The binder covered a largely helical face of SdhE, an FAD assembly factor from Alphaproteobacteria, where exposed nonpolar side chains lay among charged ones.

Target sequence: MDGLELRRKRAVYRALHRGTKELDLILGRYAEARVPLMEEAQLASFETVLAAQDPDVDLWIRKGDAPGELSAIVAEIRDFYRL

Starting minibinder, 78 residues: SQEEEDKKRMKKIFKIAARLFRNRGLIAKLSDEEREELLRQARQLLKNSKNEDIRIQAKIILHILKQLFEEHEEAKAQ

A model of the two together, with the target as the first chain:
Amino acid sequence: MDGLELRRKRAVYRALHRGTKELDLILGRYAEARVPLMEEAQLASFETVLAAQDPDVDLWIRKGDAPGELSAIVAEIRDFYRL
Amino acid sequence: SQEEEDKKRMKKIFKIAARLFRNRGLIAKLSDEEREELLRQARQLLKNSKNEDIRIQAKIILHILKQLFEEHEEAKAQ
Repeated sequence: MDGLELRRKRAVYRALHRGTKELDLILGRYAEARVPLMEEAQLASFETVLAAQDPDVDLWIRKGDAPGELSAIVAEIRDFYRL
Repeated sequence: SQEEEDKKRMKKIFKIAARLFRNRGLIAKLSDEEREELLRQARQLLKNSKNEDIRIQAKIILHILKQLFEEHEEAKAQ
């Protein structure tokens, strides 16, 4: 298995198992659908979202005010849910 | 108050959706009527709630529930 595919599978696992039922649902469903299709740059941005604290991620998804380097990936998550 | 009722309804639907997501087999235990009722409740909150955070949550949950139920129906057809 190549390194990018390993990172994709790891990212899906992390999204599904954050520990907060609400974010597990929101990020987990998104990750199942989209992470298998991501290339390096997009995956790196999503991995950065996964490393952030739950309150920050929750607010970014609901308000769309993520930091500049994360604005594109958060916008994609919001678009997935038609926000 | 209506806002407090909307919050309780949203929390209930969110918990049900999370449970269904984590255990897809539970979808088979819902009747068509029960599935449609969940969708109706989410749509009602999206349309009628004056609280923006509740409307955002309802939109997310509506999208997830539709996808889970569609996946379930596709799996049955195979």

Target Leu25, Ile26, Tyr81 and Leu83 formed a hydrophobic patch, bordered by Lys21, Glu22, Asp24, Arg29, Glu32 and Arg62. The binder's first helix laid Phe14 and Phe21 against target Leu25, while its fourth brought Ile56, Ile60, His63 and Ile64 to the rest of the patch and its rim. All structures and changes in binding described here were computed, not measured. Each trial introduced mutations into the binder and was judged against the parent, the best design up to that point.

In the first trial, Ile60Gln+Ile61Thr, predicted engagement of the target waned. Gln60 still lay against target Ile26, Tyr81 and Leu83, while Thr61 lost a marginal contact with target Leu25. Placing a polar amide in these greasy surroundings probably cost hydration without adequate repayment.

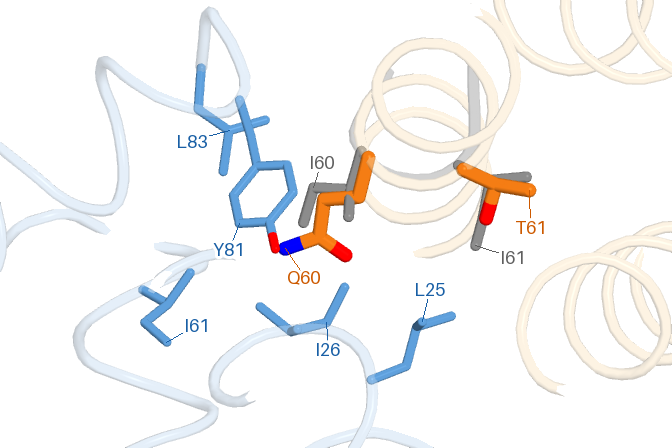
Ile60Gln+Ile61Thr near target Leu25, Ile26, Tyr81 and Leu83, with old side chains gray, new ones orange and target residues blue. The close-ups each come from a single predicted structure, whose polar contacts are dashed; some don't hold up in repeat predictions, and the text doesn't count them.

With Ala18Val+Phe21Leu+Leu26Glu+Lys59Gln, recognition was expected to deteriorate. Val18 gained a hold on target Leu25, but Leu21 kept only Leu25 and Arg29 of the target residues under the old ring, surrendering Leu16, Gly28 and Glu32. Gln59 moved a backbone hydrogen bond from target Arg82 to Tyr81. Binder position 26 made no lasting contact as either residue, so any effect there was presumably indirect.

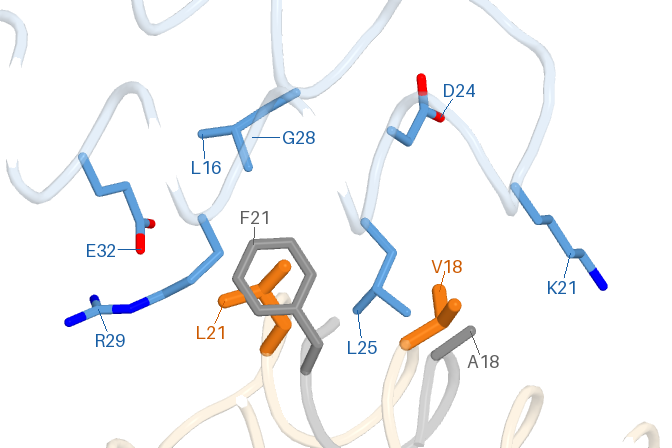
Phe21Leu and Ala18Val beside target Leu16, Leu25, Gly28, Arg29 and Glu32.

The Phe14Arg+Glu52Arg+Ile60Val+Ile64Met variant was predicted to bind far more weakly than the parent. Arg14 formed a salt bridge with target Glu22 but abandoned Leu25 and Ile26, and Arg52 brought positive charge near target Lys63. Val60 no longer reached target Ile26, nor Met64 target Tyr81. An exposed ion pair was probably poor compensation for so much nonpolar contact.

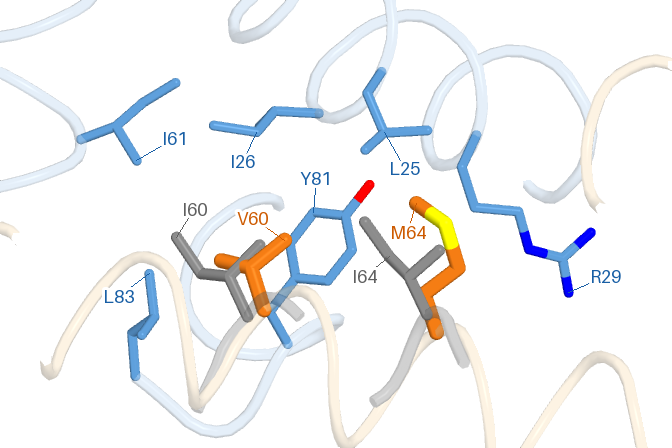
Ile60Val and Ile64Met near target Leu25, Ile26, Arg29, Tyr81 and Leu83.

Modelled engagement by the Phe14Leu+Lys59Gln variant intensified, and it became the parent. Leu14 touched only target Glu22, giving up Leu25 and Ile26. Gln59 stayed against target Arg82 and Leu83 and hydrogen-bonded to the backbone of Tyr81 instead of Arg82. Removing a positive charge beside an arginine may have helped, as may a smaller residue at 14, but the contacts alone did not explain the gain.

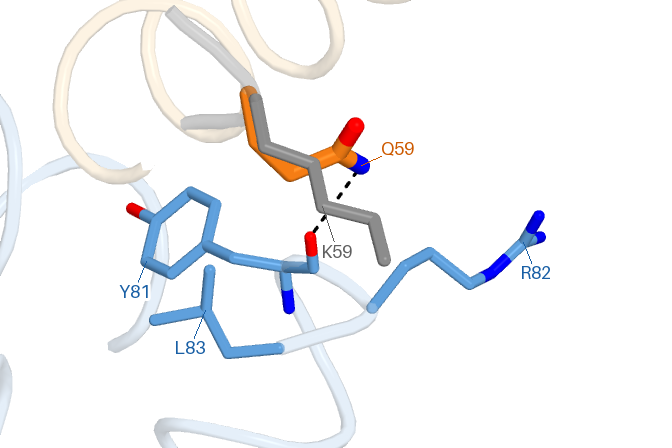
Lys59Gln beside target Tyr81, Arg82 and Leu83.

Recognition was predicted to deteriorate sharply with Phe21Tyr+Gln67Glu. Yet Tyr21 added hydrogen bonds to target Glu32 and the backbone of Gly28 and Arg29, and Glu67 turned a faint contact with target Arg29 into a salt bridge. Polar groups must shed water to pair, and that cost may have exceeded the return.

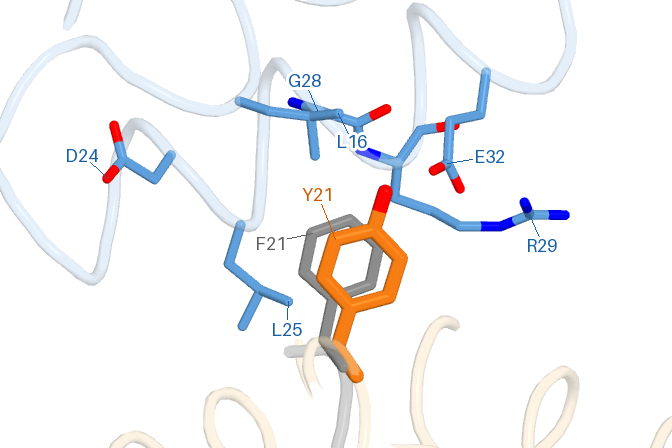
Phe21Tyr among target Leu16, Leu25, Gly28, Arg29 and Glu32.

Glu52Trp+Gln57Ile+His63Val+Ile64Trp gave a much weaker predicted binder than the parent. Trp52 and Ile57 both met target Arg62, but position 57 lost its hydrogen bond to target Glu22. Val63 forfeited the histidine's bond to the target Phe80 backbone, and Trp64, despite its size, lost target Tyr81. The indole may have fitted poorly where a compact side chain had sat.

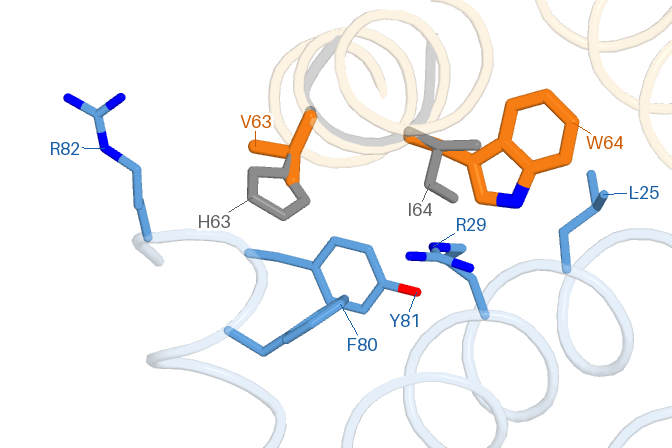
Ile64Trp and His63Val near target Leu25, Arg29, Phe80 and Tyr81.

Computed engagement by the Asp53Asn+Ile64Val variant persisted essentially unchanged, and the parent was kept. Asn53 rested against target Arg62 without the former salt bridge, while binder Glu52 paired with target Lys63. Val64 retained target Leu25 and Arg29 but not Tyr81. Neither lost interaction appeared indispensable.

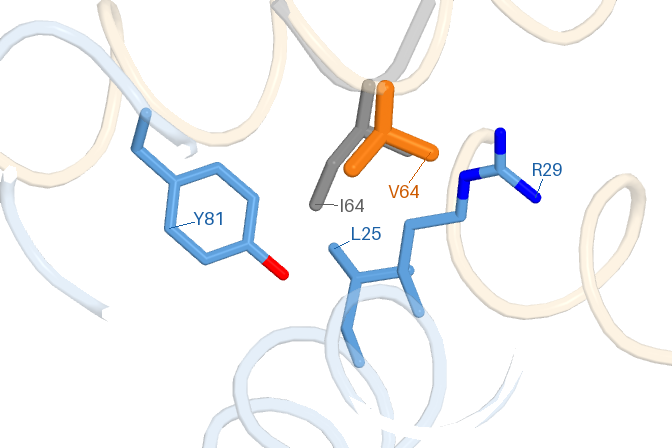
Ile64Val beside target Leu25, Arg29 and Tyr81.

With Ala18Val+Phe21Leu+Arg22Lys+Ile64Val, recognition was expected to improve, and all these mutations were carried forward. Val18 and the existing Leu14 both engaged target Lys21 and Leu25, while Leu21 held target Leu16, Leu25 and Arg29. Lys22, replacing an arginine that had only grazed the target, formed a salt bridge with Asp24 and a hydrogen bond to the Leu16 backbone. Val64 again let go of target Tyr81. The first helix seemed to seat more closely, although Ala18Val+Phe21Leu had also featured in a weaker variant, so the benefit probably depended on context.

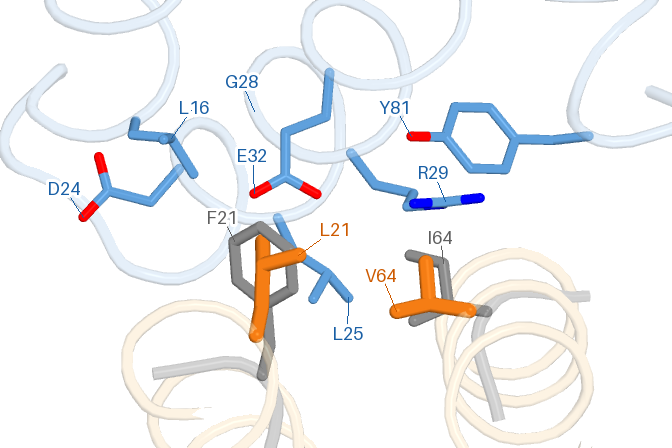
Phe21Leu and Ile64Val near target Leu16, Leu25, Arg29 and Tyr81.

The Leu14Asn+Val18Ile+Lys22Gln+Ile61Leu variant was a weaker binder than this new parent in the prediction. Asn14 hydrogen-bonded to the target Lys21 backbone but left Leu25, which Ile18 and Leu61 still touched. Gln22 preserved the bond to target Leu16 without the Asp24 salt bridge. Binder Ala17 also withdrew from target Leu25, suggesting that thinner cover of that leucine contributed.

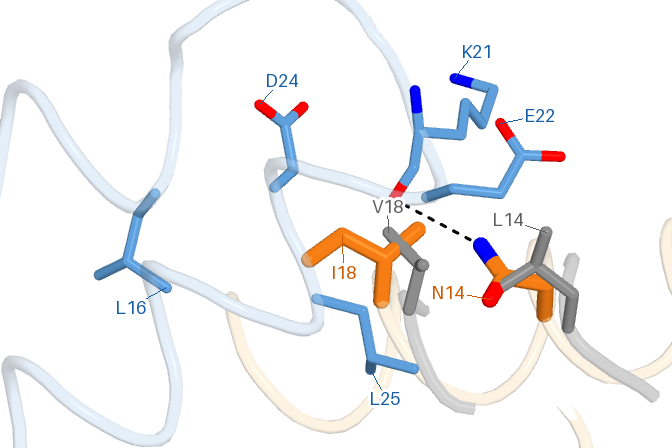
Leu14Asn and Val18Ile beside target Lys21, Glu22, Asp24 and Leu25.

For Val18Arg+Gln59Glu+His63Ile+Gln67Glu, predicted engagement waned steeply. Arg18 paired with target Asp24 at the expense of Leu25, and Glu67 with target Arg29. Glu59 lost the backbone bond to target Tyr81, while Ile63 kept the histidine's neighbors. Binder Ile60 also slipped off target Leu25 and Leu83. Again, new salt bridges apparently failed to offset a loosened hydrophobic center.

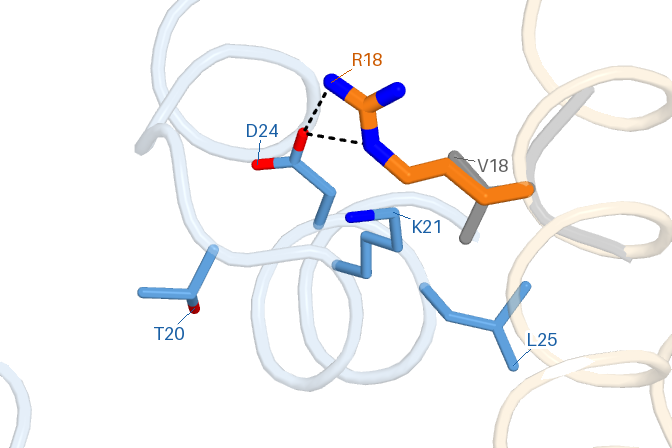
Val18Arg near target Thr20, Lys21, Asp24 and Leu25.

Lys15Phe+Leu21Ala was expected to impair recognition severely. Ala21 merely brushed target Leu25 and reached neither Leu16 nor Arg29, while Phe15 scarcely met target Lys21. Binder Leu14, though unmutated, lost its hold as well. Truncating position 21 probably removed a support for the whole first helix.

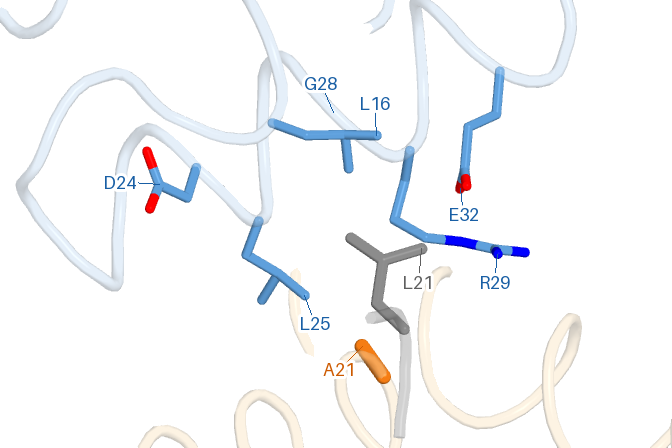
Leu21Ala facing target Leu16, Leu25 and Arg29.

The Arg24Asn+Gln57Ile+Gln59Ile+His63Phe variant was modelled as a far weaker binder than the parent. Asn24 left the interface, ending both a salt bridge with target Glu32 and an unfavorable approach to target Arg29. Ile59 could not reproduce the glutamine's bond to the target Tyr81 backbone. Ile57 stayed by target Glu22 and Phe63 added target Phe80, but greasier side chains seemed no substitute for polar pairing at the rim.

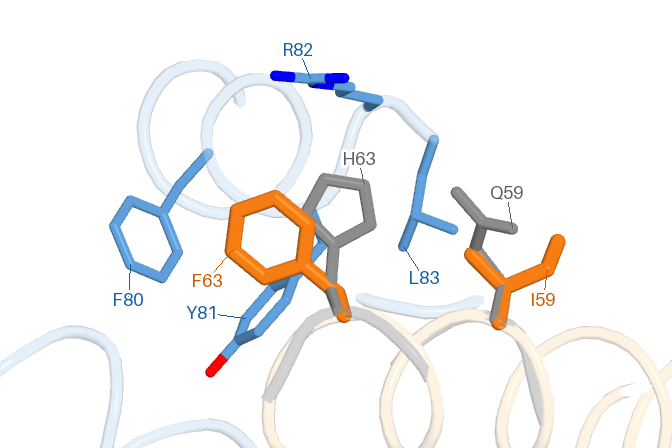
His63Phe and Gln59Ile beside target Phe80, Tyr81, Arg82 and Leu83.

With Val18Leu+Lys22Ile+Asp53Thr+Glu71Met, predicted engagement remained about level, and the parent stood. Salt bridges from binder positions 22, 53 and 71 to target Asp24, Arg62 and Arg29, respectively, all disappeared. Leu18 kept target Lys21 and Leu25 and extended to Asp24. Either these peripheral ion pairs were worth little or the larger leucine made up for them.

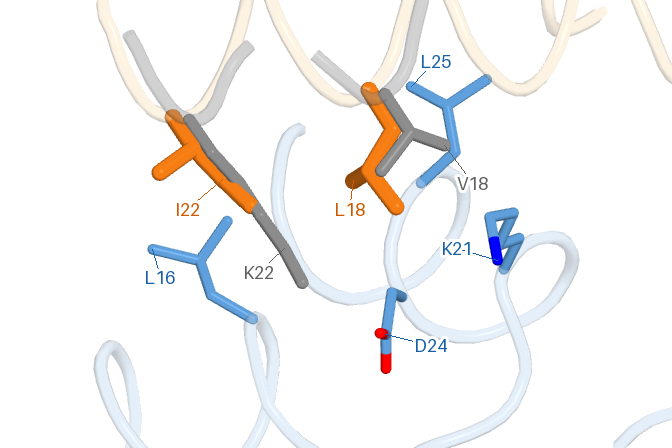
Val18Leu and Lys22Ile near target Leu16, Lys21, Asp24 and Leu25.

Recognition was expected to deteriorate greatly with Leu14Phe+Ala17Leu+Leu21Ile+Lys22Pro. Phe14 and Leu17 kept their predecessors' partners, but Ile21 lost target Leu16 and Arg29, and Pro22 made no stable contact. Binder Lys15 and Val18 also disengaged. Proline lacks the amide hydrogen needed for helical bonding and may have distorted this end of the first helix.

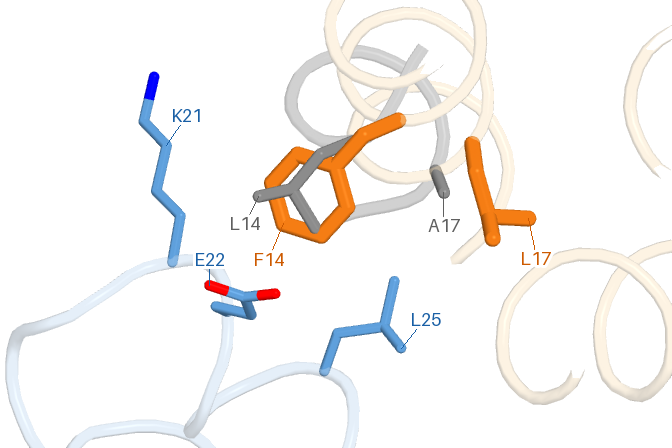
Leu14Phe and Ala17Leu beside target Lys21, Glu22 and Leu25.

The Leu14Glu+Ile56Phe+Gln59His+Val64Ile variant was about equal to the parent in predicted binding and was not adopted. Glu14 touched only target Lys21, and binder Ile60 lost target Leu25 and Leu83. However, Phe56 added target Ile26, Ile64 regained target Tyr81, and His59 preserved the bond to that tyrosine's backbone. Gains and losses plausibly cancelled.

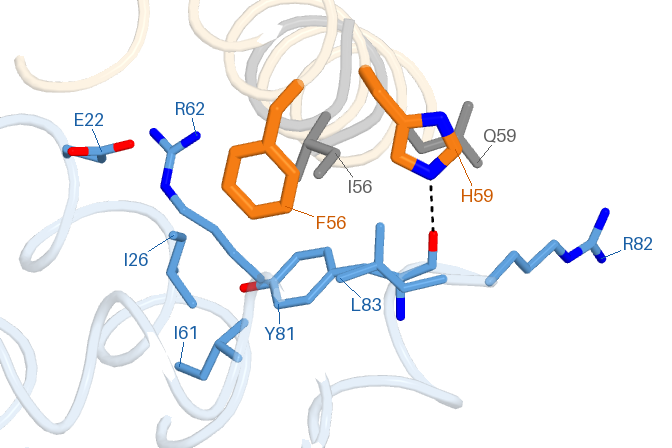
Ile56Phe and Gln59His near target Ile26, Arg62, Tyr81, Arg82 and Leu83.

Computed engagement by the Leu14Phe+Val18Ala+Leu21Phe+Val64Ile variant waned. These reversions restored the broad footprint of Phe21 and brought Phe14 back to target Ile26 and Ile64 to target Tyr81. However, Ala18 hardly reached the target, binder Ala17 left target Leu25, and binder Lys15 left target Lys21. The large rings may have held the helix away, denying its smaller residues their contacts.

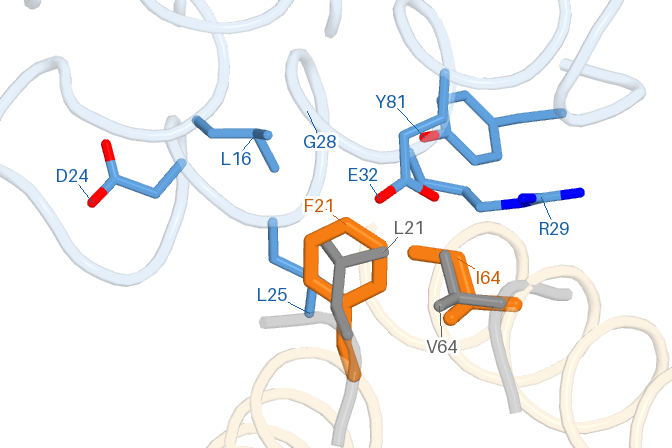
Leu21Phe and Val64Ile near target Leu16, Leu25, Gly28, Arg29, Glu32 and Tyr81.

With Leu14Tyr+Ala17Ser+Asp53Ile+Ile60Ala, recognition was predicted to suffer badly. Tyr14 made hydrogen bonds to the target backbone around Glu22, but Ser17 only skimmed target Leu25, and Ile53 gave up the salt bridge to target Arg62. Ala60 fell short of target Leu25 and Leu83, probably leaving a gap over the center of the patch.

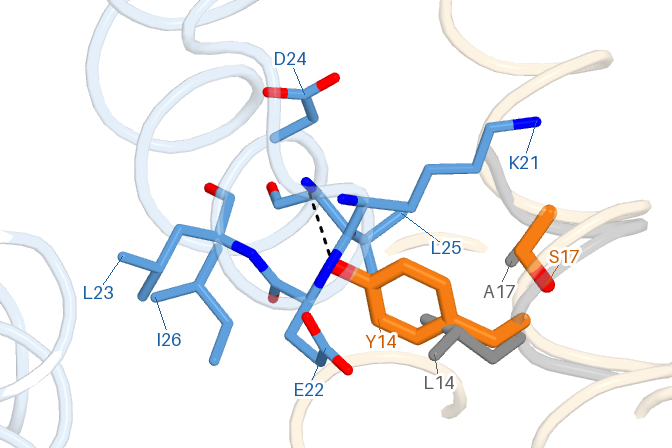
Leu14Tyr and Ala17Ser beside target Lys21, Glu22, Leu23 and Leu25.

Leu14Tyr+Asp53Trp+His63Tyr+Val64Ile yielded a far weaker predicted binder than the parent. Trp53 lay against target Ile61 and Arg62, Tyr63 hydrogen-bonded to target Arg82, and Ile64 reached target Tyr81. Tyr14, however, retained only target Lys21, and binder Ile60 lost target Leu25. Added bulk around the edge may have prevented close approach at the center.

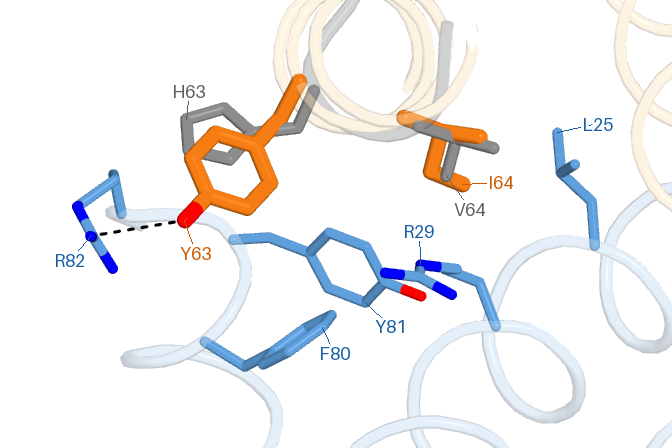
His63Tyr and Val64Ile near target Leu25, Arg29, Phe80, Tyr81 and Arg82.

Predicted engagement by the Leu14Phe+Gln59Arg variant fell sharply. Phe14 kept the leucine's partners, but Arg59 lost the bond to the target Tyr81 backbone and placed positive charge in the region of target Arg82. Binder Ile60 and Ile61 both parted from target Leu25. This nearly reversed the chemistry of Phe14Leu+Lys59Gln, again without separating the two positions.

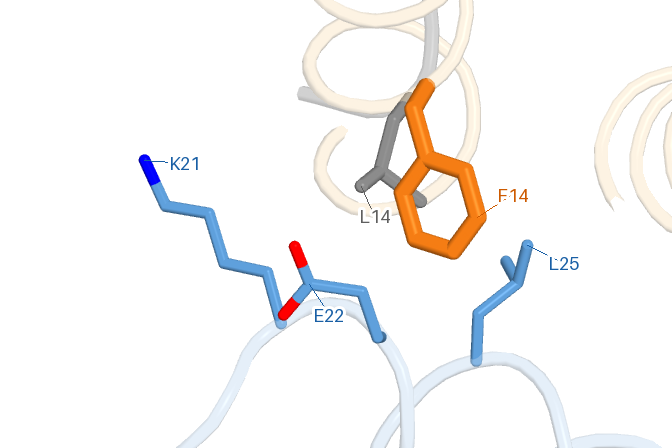
Leu14Phe beside target Lys21, Glu22 and Leu25.

The best design overall therefore combined Phe14Leu+Ala18Val+Phe21Leu+Arg22Lys+Lys59Gln+Ile64Val. It was predicted to bind better than the starting minibinder, through a confidently modelled interface.

Final sequence: SQEEEDKKRMKKILKIAVRLLKNRGLIAKLSDEEREELLRQARQLLKNSKNEDIRIQAQIILHVLKQLFEEHEEAKAQ

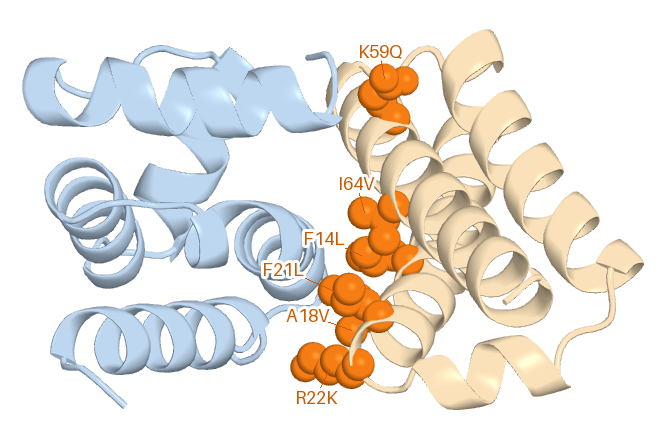
The whole final complex, with the target pale blue, the binder pale orange and side chains that differ from the start as orange spheres.

Taken together, the predictions favored a binder that enclosed target Leu25 with modest aliphatic side chains, although mutations always came in groups and single preferences remain inferences. On the first helix, this meant Leu14, Ala17, valine or leucine at 18, and Leu21. On the fourth, it meant Ile60 spanning target Leu25, Ile26, Tyr81 and Leu83, flanked by Ile61 and by valine or isoleucine at 64. At the rim, the predictions favored glutamine or histidine at binder position 59, bonded to the target Tyr81 backbone, along with His63 and Gln67, whose replacements appeared only in much weaker predicted binders. Salt bridges from binder positions 22, 53 and 71 seemed negotiable. The changes to avoid were a smaller or polar residue at 60, alanine at 21, proline at 22, aromatic bulk at 14 or 64, and new polar interactions gained at the cost of close contact with the hydrophobic patch.